# An antibody Fv against a Bacillota ribbon-helix-helix protein

The binder covered a mostly helical surface of a ribbon-helix-helix domain-containing protein from Bacillota, where aromatic and aliphatic side chains lay among charged ones, bordered by loops and strands. All structures and changes in binding described here came from computation, not experiment.

Target: MKKVVKVKAPKEVAEAYKMIKKKIDYPVLLQDKWAFEDFLQLKEKIDIMLTIESFSAPGYIKRDDSITVYVEEALLDQLKERAEELGVKRNTIMIQAIKNYCTYHGKEIGIKFDWSF

Starting Fv: VH: DVQLQESGPSLVKPSQTLSLTCSVTGDSIRSPYWSWIRKFPGNRLEYMGYVNYYGSTSYNPSLKSRISITRDTSKNQYYLDLNSVTTEDTATYYCANRLLMYWGQGTLVTVSA VL: DIVLTQSPATLSVTPGNSVSLSCRASQSVDILLHWYQQKSHESPRLLIKFADRLGSGIPSRFSGSGSGTDFTLSINSVETEDFGMYFCQQSDSRLSTFGGGTKLEIK

Computed backbone of the complex, before any changes:
Amino acid sequence: MKKVVKVKAPKEVAEAYKMIKKKIDYPVLLQDKWAFEDFLQLKEKIDIMLTIESFSAPGYIKRDDSITVYVEEALLDQLKERAEELGVKRNTIMIQAIKNYCTYHGKEIGIKFDWSF
Amino acid sequence: DVQLQESGPSLVKPSQTLSLTCSVTGDSIRSPYWSWIRKFPGNRLEYMGYVNYYGSTSYNPSLKSRISITRDTSKNQYYLDLNSVTTEDTATYYCANRLLMYWGQGTLVTVSA
Amino acid sequence: DIVLTQSPATLSVTPGNSVSLSCRASQSVDILLHWYQQKSHESPRLLIKFADRLGSGIPSRFSGSGSGTDFTLSINSVETEDFGMYFCQQSDSRLSTFGGGTKLEIK
Repeated sequence: MKKVVKVKAPKEVAEAYKMIKKKIDYPVLLQDKWAFEDFLQLKEKIDIMLTIESFSAPGYIKRDDSITVYVEEALLDQLKERAEELGVKRNTIMIQAIKNYCTYHGKEIGIKFDWSF
Repeated sequence: DVQLQESGPSLVKPSQTLSLTCSVTGDSIRSPYWSWIRKFPGNRLEYMGYVNYYGSTSYNPSLKSRISITRDTSKNQYYLDLNSVTTEDTATYYCANRLLMYWGQGTLVTVSA
Repeated sequence: DIVLTQSPATLSVTPGNSVSLSCRASQSVDILLHWYQQKSHESPRLLIKFADRLGSGIPSRFSGSGSGTDFTLSINSVETEDFGMYFCQQSDSRLSTFGGGTKLEIK
């Protein structure tokens, strides 16, 4: 059962994800699923999570936009469990997963995002 | 244009490890996902597994712990190792991206004593 | 595992006629079903992605339809270059599966 979830996110990430979804010739809802599933497959979590914690530790990266995702409830539960294991909010790992998705798929289509954080 | 080329031995003895390389050339854009697929005699296709942009892998359970997919992103090369092969592993092996839009030419590997 | 059952196993057709190939999934795969053509001694070629979207450079005589469990590949006015194997593939699960194929041959 798919759910509509709004993720408060930095404007930079929201705009990048909107751009990537338009340029990559995939169904929009598949991209939400893959961004999060790929993140959950990460075996060396510490390096990726340290990147997230580096930006979220100050609490100062303003989440002044939102990203709407369509995700199955089971996948949301897995994301919540992972966030609890890592001591962060589910929203934080969802933002990191989306940012990484944009970075790597941007390379595929010749777009490089210069993240301010 | 993206070109994918499989390389490796065409003949492997039973119980040995089959090792193949997928080289991506002419690609200024690095794909975030790479897959290995094989086609058995008789036209049956089997999806073997993939490596994602984190370097994490997902493998077909039918291959259990015999399969390893690795990569060297500095060389644009993706590797398949299949351990403890039998004659049933005789197939044409392909590399491709995750959605199988781009396929290599394929390389026939025969497992024979 | 999601099993894809293709029918018929072999389809004989006179060029100029139209045909339909079936792929049935053992459980819903939504629209995450793709079709490939493979001619002798060639790599598979993507024809249809996401049930009904034409692949790059594919002639418009090819079309796809369906969602959930029942999918159809249609070839309007078959040409001699269309003979070969046709496979469906699902990408709903992390690890894809393929159908057993349909051989399209000249009558």

Numbering is sequential along each chain. Binder residues are marked VH or VL, and unmarked residues belong to the target. Initially, VH faced the helices bearing W34, D38 and Q41 and N100, Y104 and H105, while VL covered the D25–P27 loop, L30 and K33. Each variant was compared with the template, the best design up to that point.

## VH S31T/Y33F/S56A

This variant ranked worse than the starting Fv. In CDR-H1, VH Y33 had lain against W34 and hydrogen-bonded to D38 and H105; phenylalanine, lacking the hydroxyl, only grazed D38. VH A56 still touched Q41 but lost serine's bond to its backbone, and VH T31 made no lasting contact. The missing hydroxyls probably mattered, though neither was tested alone.

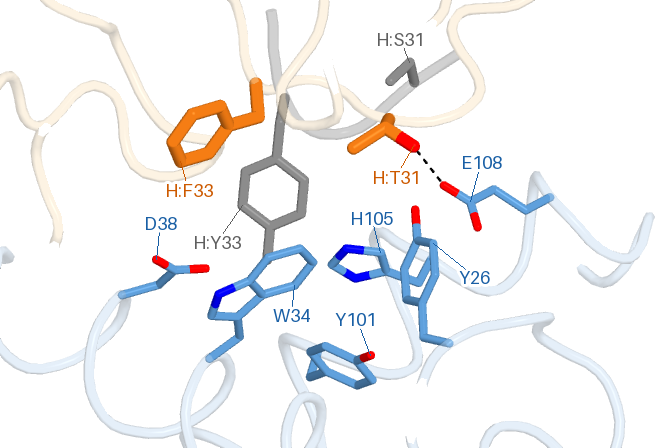
VH Y33F and S31T near target W34, D38, H105 and E108, with old side chains gray, new ones orange and target residues blue. Here and below, any dashes link polar atoms that lie close in one sampled model; the description keeps to bonds found in a majority of the models.

## VH R30Y/P32N/Y53F with VL L32E

Predicted binding was weaker with these replacements, despite new polar contacts. VH N32 hydrogen-bonded to E108, and VL E32 formed a salt bridge with K33 while staying against L30. VH F53 kept tyrosine's contacts, and VH Y30 had no stable partner. However, proline's packing against H105 disappeared, and VH Y33 also let go of that histidine. Exposed polar pairs compete with water and may not have repaid the lost packing.

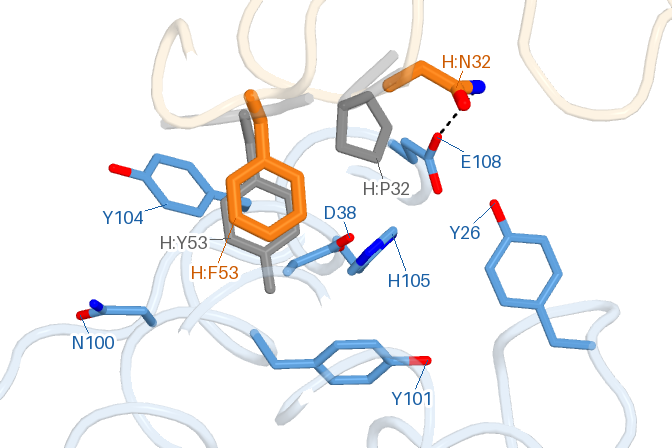
VH Y53F and P32N among target D38, Y104, H105 and E108.

## VH R30K/S56D with VL D92N/R94Y

The variant ranked far worse, and it could not be placed reliably on the target, so only the old contacts offered clues. VL D92 in CDR-L3 had formed a salt bridge with K33, which neutral asparagine cannot do. VH S56D put an acid where serine had bonded to the Q41 backbone, near acidic D38. Both replaced arginines had been marginal contacts.

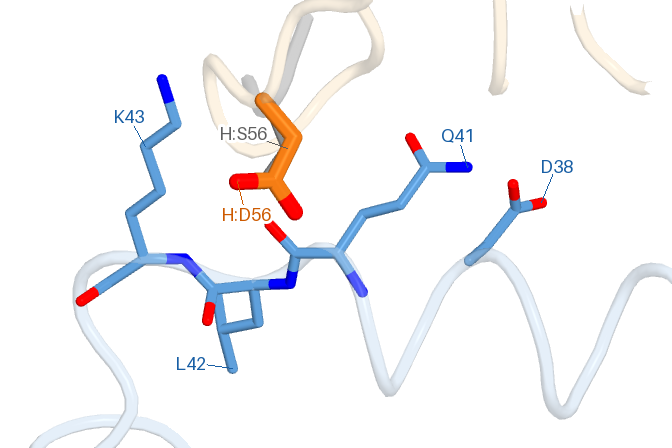
VH S56D overlaid on the template's pose, beside target D38, Q41, L42 and K43.

## VH Y50H/Y53G/T57V/S58N

These CDR-H2 replacements were predicted to diminish binding greatly, and no dependable complex emerged. VH Y50 and VH S58 had both hydrogen-bonded to Q41, which VH T57 only brushed. Glycine also removed the VH Y53 ring from D38 and Y104. Losing that surface while changing the reach of the polar groups may have unseated the loop.

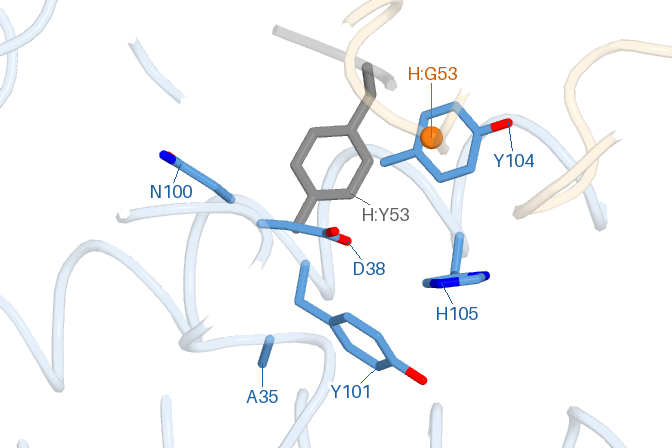
VH Y53G near target D38, Y101, Y104 and H105.

## VH S31H with VL L32V/R94S

Predicted affinity was much lower, and the binding mode became uncertain. VL L32 in CDR-L1 had rested against L30, which the shorter valine might not reach. VH S31 had only skimmed E108, and VL R94 the E37/Q41 region. Such modest contacts did not readily explain so large a drop.

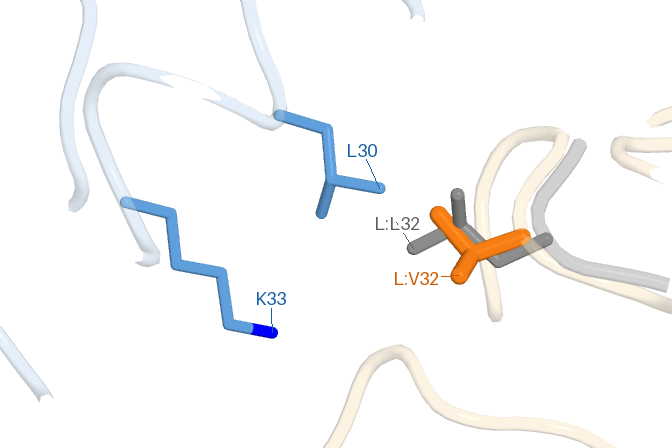
VL L32V beside target L30 and K33.

## VH Y50R/Y54F with VL F50K/D92N

This combination ranked far worse and yielded no trustworthy model of the complex. VH Y54 had nestled among D38, F39, L42 and I48 and hydrogen-bonded to N100, a bond phenylalanine cannot make. VL F50K exchanged a ring lying against Y26 and P27 for a flexible cation. The VH Y50 bond to Q41 and the VL D92 salt bridge were disturbed too, leaving several plausible causes.

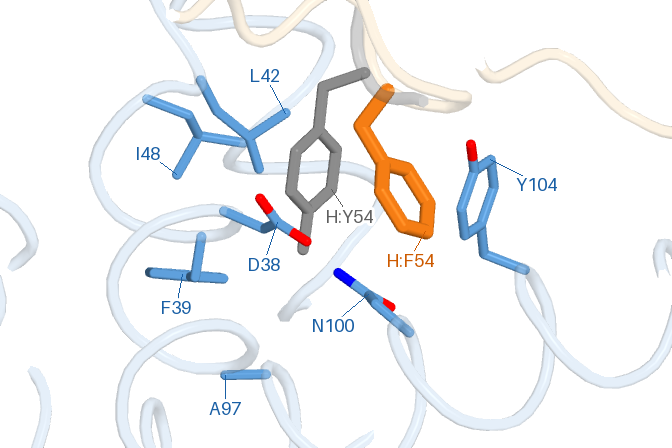
VH Y54F surrounded by target D38, F39, L42, I48 and N100.

## VH P32L with VL D30Y/L95I

Predicted binding was stronger, and this variant became the template. VH L32 kept proline's contacts with H105 and E108 and reached Y104 as well. VL Y30 lay against K2, which aspartate had hardly met, while VL position 95 remained out of contact. VH N52 gained a bond to the D38 backbone, and VH Y33 lost its bond to H105. Broader nonpolar contact at both edges of the site was a likely source of the gain.

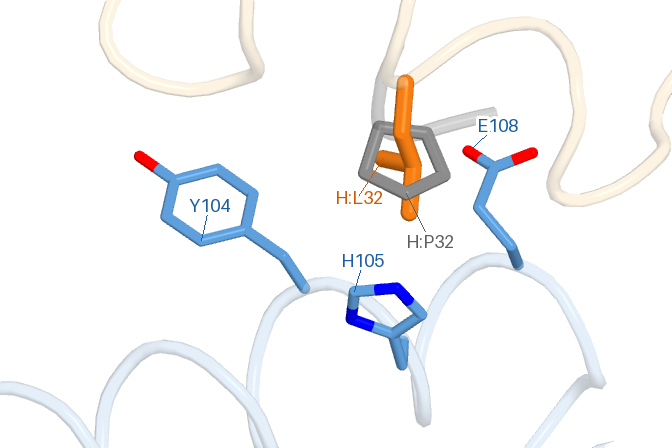
VH P32L beside target Y104, H105 and E108.

## VH I29A/S31N/T57A/M101E

The variant ranked better, and all its replacements were carried forward. VH A29 gave up isoleucine's contact with E108, VH N31 and VH A57 stayed peripheral, and VH E101, like methionine, had no regular partner. The VH Y33 hydrogen bond to H105 returned. The loops may have settled differently, but the new side chains' own contacts did not account for the improvement.

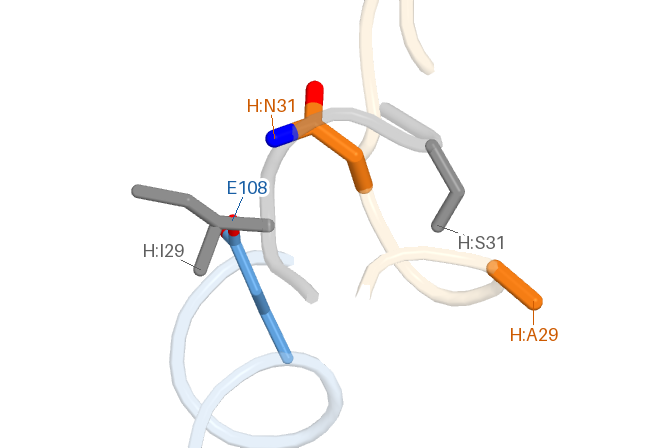
VH I29A and S31N near target E108, with the old binder superimposed on the new pose.

## VH Y53A/S56K with VL R94L

Predicted affinity fell far below the template's, with no credible placement of the Fv. Alanine stripped away the VH Y53 ring that had covered D38, Y101 and Y104, so both truncations of this residue came in much poorer variants. Lysine may also have been too long for the VH S56 site at the Q41 backbone, and VL R94 had by now been touching Q41 as well.

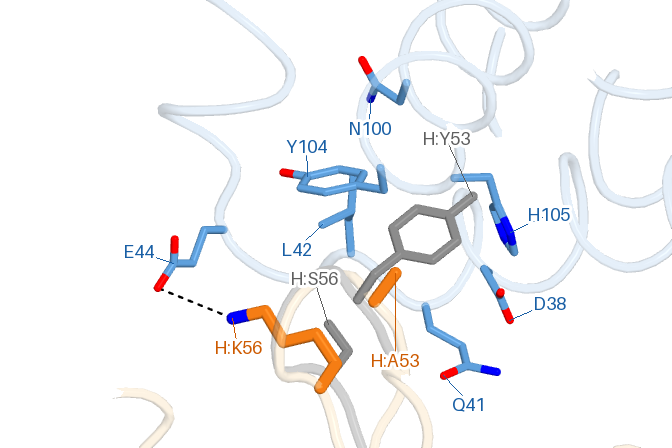
VH Y53A and S56K near target D38, Q41, L42 and Y104.

## VH Y54I/L99R with VL Y30N/L32F

These replacements were predicted to weaken binding sharply, and the pose was left unresolved. Isoleucine could supply neither the flat ring of VH Y54 nor its bond to N100. VH L99R put a charge where leucine had met Y26 and W34, and VL L32F added bulk beside L30. VL Y30 had been only a glancing contact in this template, making it a less likely cause.

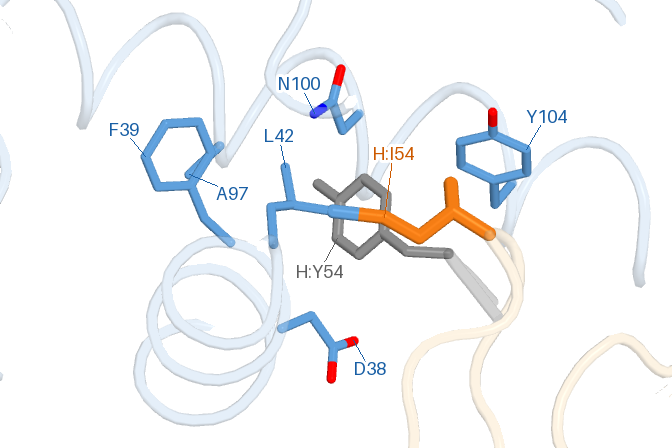
VH Y54I among target D38, F39, L42 and N100.

## VH L99A/L100S with VL I31E

This variant ranked about level with the template, which was retained. In CDR-H3, VH A99 largely withdrew from Y26 and W34, while VH E101 now touched and hydrogen-bonded to Y26, perhaps compensating. VL E31 met P27 as isoleucine had. VH position 100 stayed out of contact, and VH R30 lost its packing against E108.

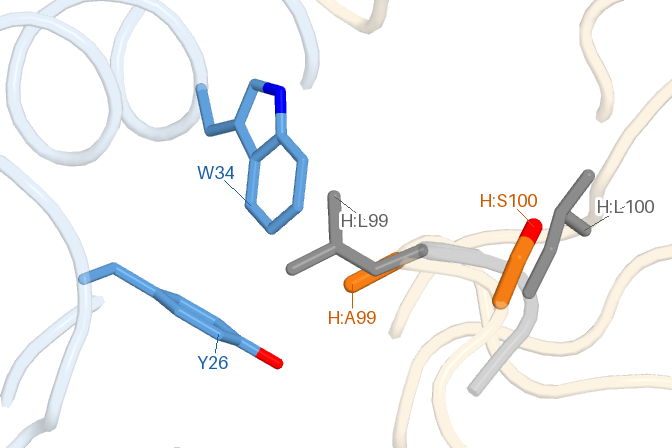
VH L99A and L100S near target Y26 and W34.

## VH R98H with VL K49R/D92Y

Predicted binding was weaker. VH R98 had lain against W34 and formed salt bridges with E37 and D38; the shorter, mostly neutral histidine kept none of this. VL R49 lacked the salt bridge that framework lysine had made with D25. VL Y92 kept the backbone bond to K33 and replaced a like-charge encounter with E72 by a hydrogen bond, but gave up the K33 salt bridge. The lost charge pairs probably outweighed that relief.

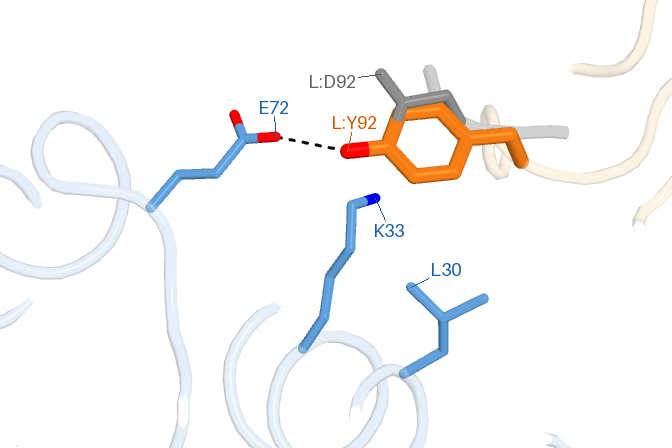
VL D92Y near target L30, K33 and E72.

## VH L32Y with VL F50M/D92Q

The variant ranked far worse. VH Y32 only skirted Y104 and K107, losing leucine's fit against Y104, H105 and E108, possibly because the ring was too large. VL M50 kept phenylalanine's contacts and added L29. VL Q92 bonded to E72 but could not pair its charge with K33 as aspartate had. VH Y33 also left W34, and VL R53 lost a salt bridge with D25.

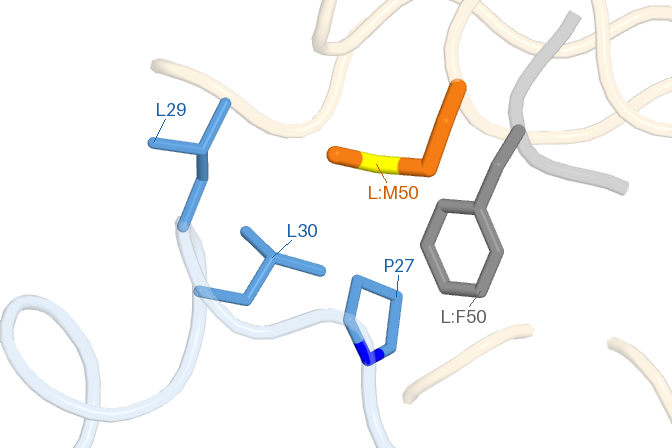
VL F50M against target P27, L29 and L30.

## VH S58T with VL F50Y/S93I

Predicted affinity was lower with this set. VH T58 retained a hydroxyl but lost serine's bond to Q41, perhaps because branching restricted its orientation. In CDR-L2, VL Y50 held P27 but lost L30, and VL I93 lost serine's faint contact with K33. Elsewhere, VH Y33 left W34 and VH E101 approached the like-charged D25. Even conservative replacements did not preserve the contacts here.

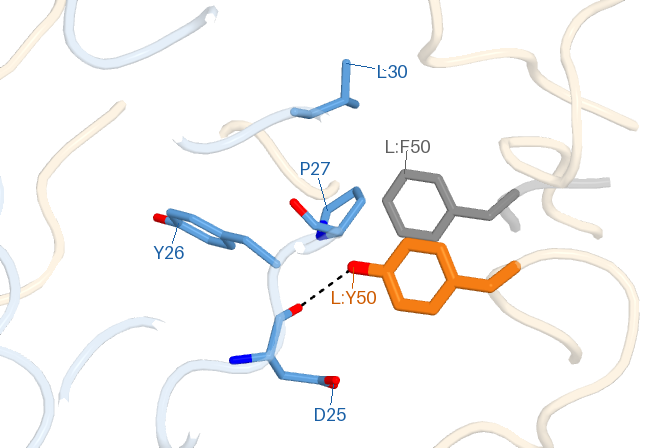
VL F50Y near target Y26, P27 and L30.

## VH R30F/Y33L/Y50R/N52K

This variant ranked far worse, with no convincing bound arrangement. Leucine could not reproduce the VH Y33 hydrogen bonds to D38 and H105, and VH N52K replaced a compact partner of the D38 backbone. VH R30 had touched E108, and VH Y50 had just reached D38. Adding cations near an aspartate might look attractive, but their long side chains may have crowded a site already served by VH R98.

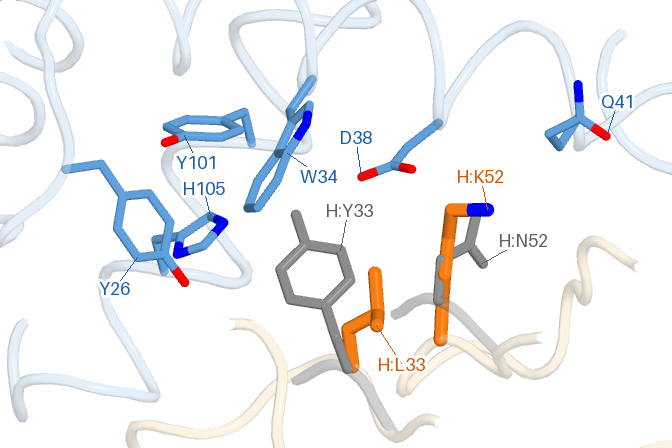
VH Y33L and N52K overlaid on the template's pose, near target W34, D38, Q41 and H105.

## VH L99A with VL I31E/S91L

These replacements were predicted to boost binding and were kept. VH A99 held Y26 but released W34, VH E101 again bonded to Y26, and VL E31 stayed against P27. VL L91 lightly touched L30, where serine had made no contact, and VL R53 bonded to the D25 backbone. VH Y33 lost its W34 contact and its H105 bond, and VH N52 its backbone bond to D38.

The earlier variant sharing VH L99A and VL I31E had ranked level with the same template. The advantage therefore appeared to come from adding VL L91, keeping VH L100, or both. Neither touched the target much, so the effect may have been indirect.

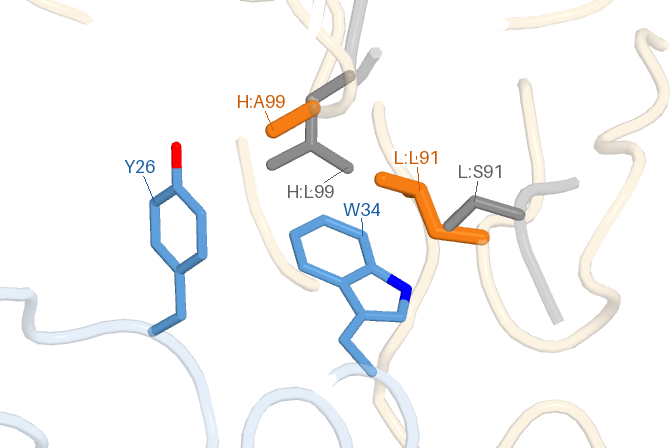
VH L99A and VL S91L, shown with target Y26 and W34.

## The resulting Fv and its interface

The best design carried VH I29A/S31N/P32L/T57A/L99A/M101E and VL D30Y/I31E/S91L/L95I. It ranked far better than the start, with a confidently predicted interface.

Final Fv: VH: DVQLQESGPSLVKPSQTLSLTCSVTGDSARNLYWSWIRKFPGNRLEYMGYVNYYGSASYNPSLKSRISITRDTSKNQYYLDLNSVTTEDTATYYCANRALEYWGQGTLVTVSA VL: DIVLTQSPATLSVTPGNSVSLSCRASQSVYELLHWYQQKSHESPRLLIKFADRLGSGIPSRFSGSGSGTDFTLSINSVETEDFGMYFCQQLDSRISTFGGGTKLEIK

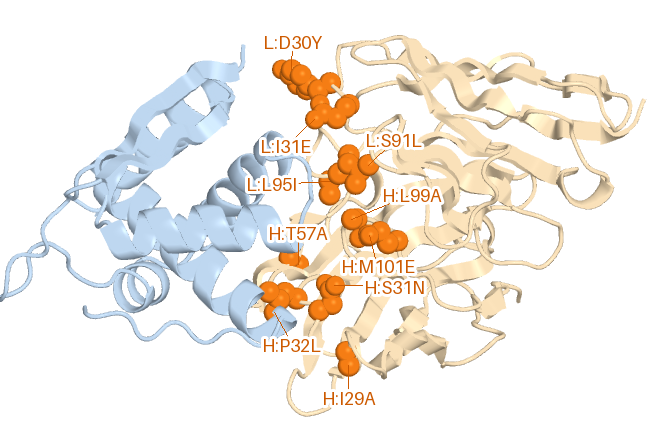
The final complex, with the target pale blue, the binder pale orange and side chains that differ from the start as orange spheres.

Because replacements came in groups, the preferences for single positions remain inferences. The predictions favored surrounding D38 and Q41 with hydrogen-bonding side chains at VH Y33, Y50, N52 and S58, beside a small VH S56, with VH R98 bridging E37 and D38. They also favored rings at VH Y53, against Y101 and Y104, and at VH Y54, against F39 and L42 with a hydroxyl for N100. Leucine suited the Y104/H105 patch at VH position 32 better than asparagine or tyrosine appeared to.

Around Y26, P27 and L30, the predictions favored nonpolar cover from VL L32 and F50, possibly helped by VL L91, with a small VH A99 and a hydrogen-bonding VH E101 at Y26. Every variant replacing VL D92 or VL R94 ranked worse, although the contacts explained this only partly. The changes to avoid, on these predictions, were truncating or dehydroxylating the VH tyrosines, crowding D38 and Q41 with new charges, and trading established packing or salt bridges for peripheral polar contacts.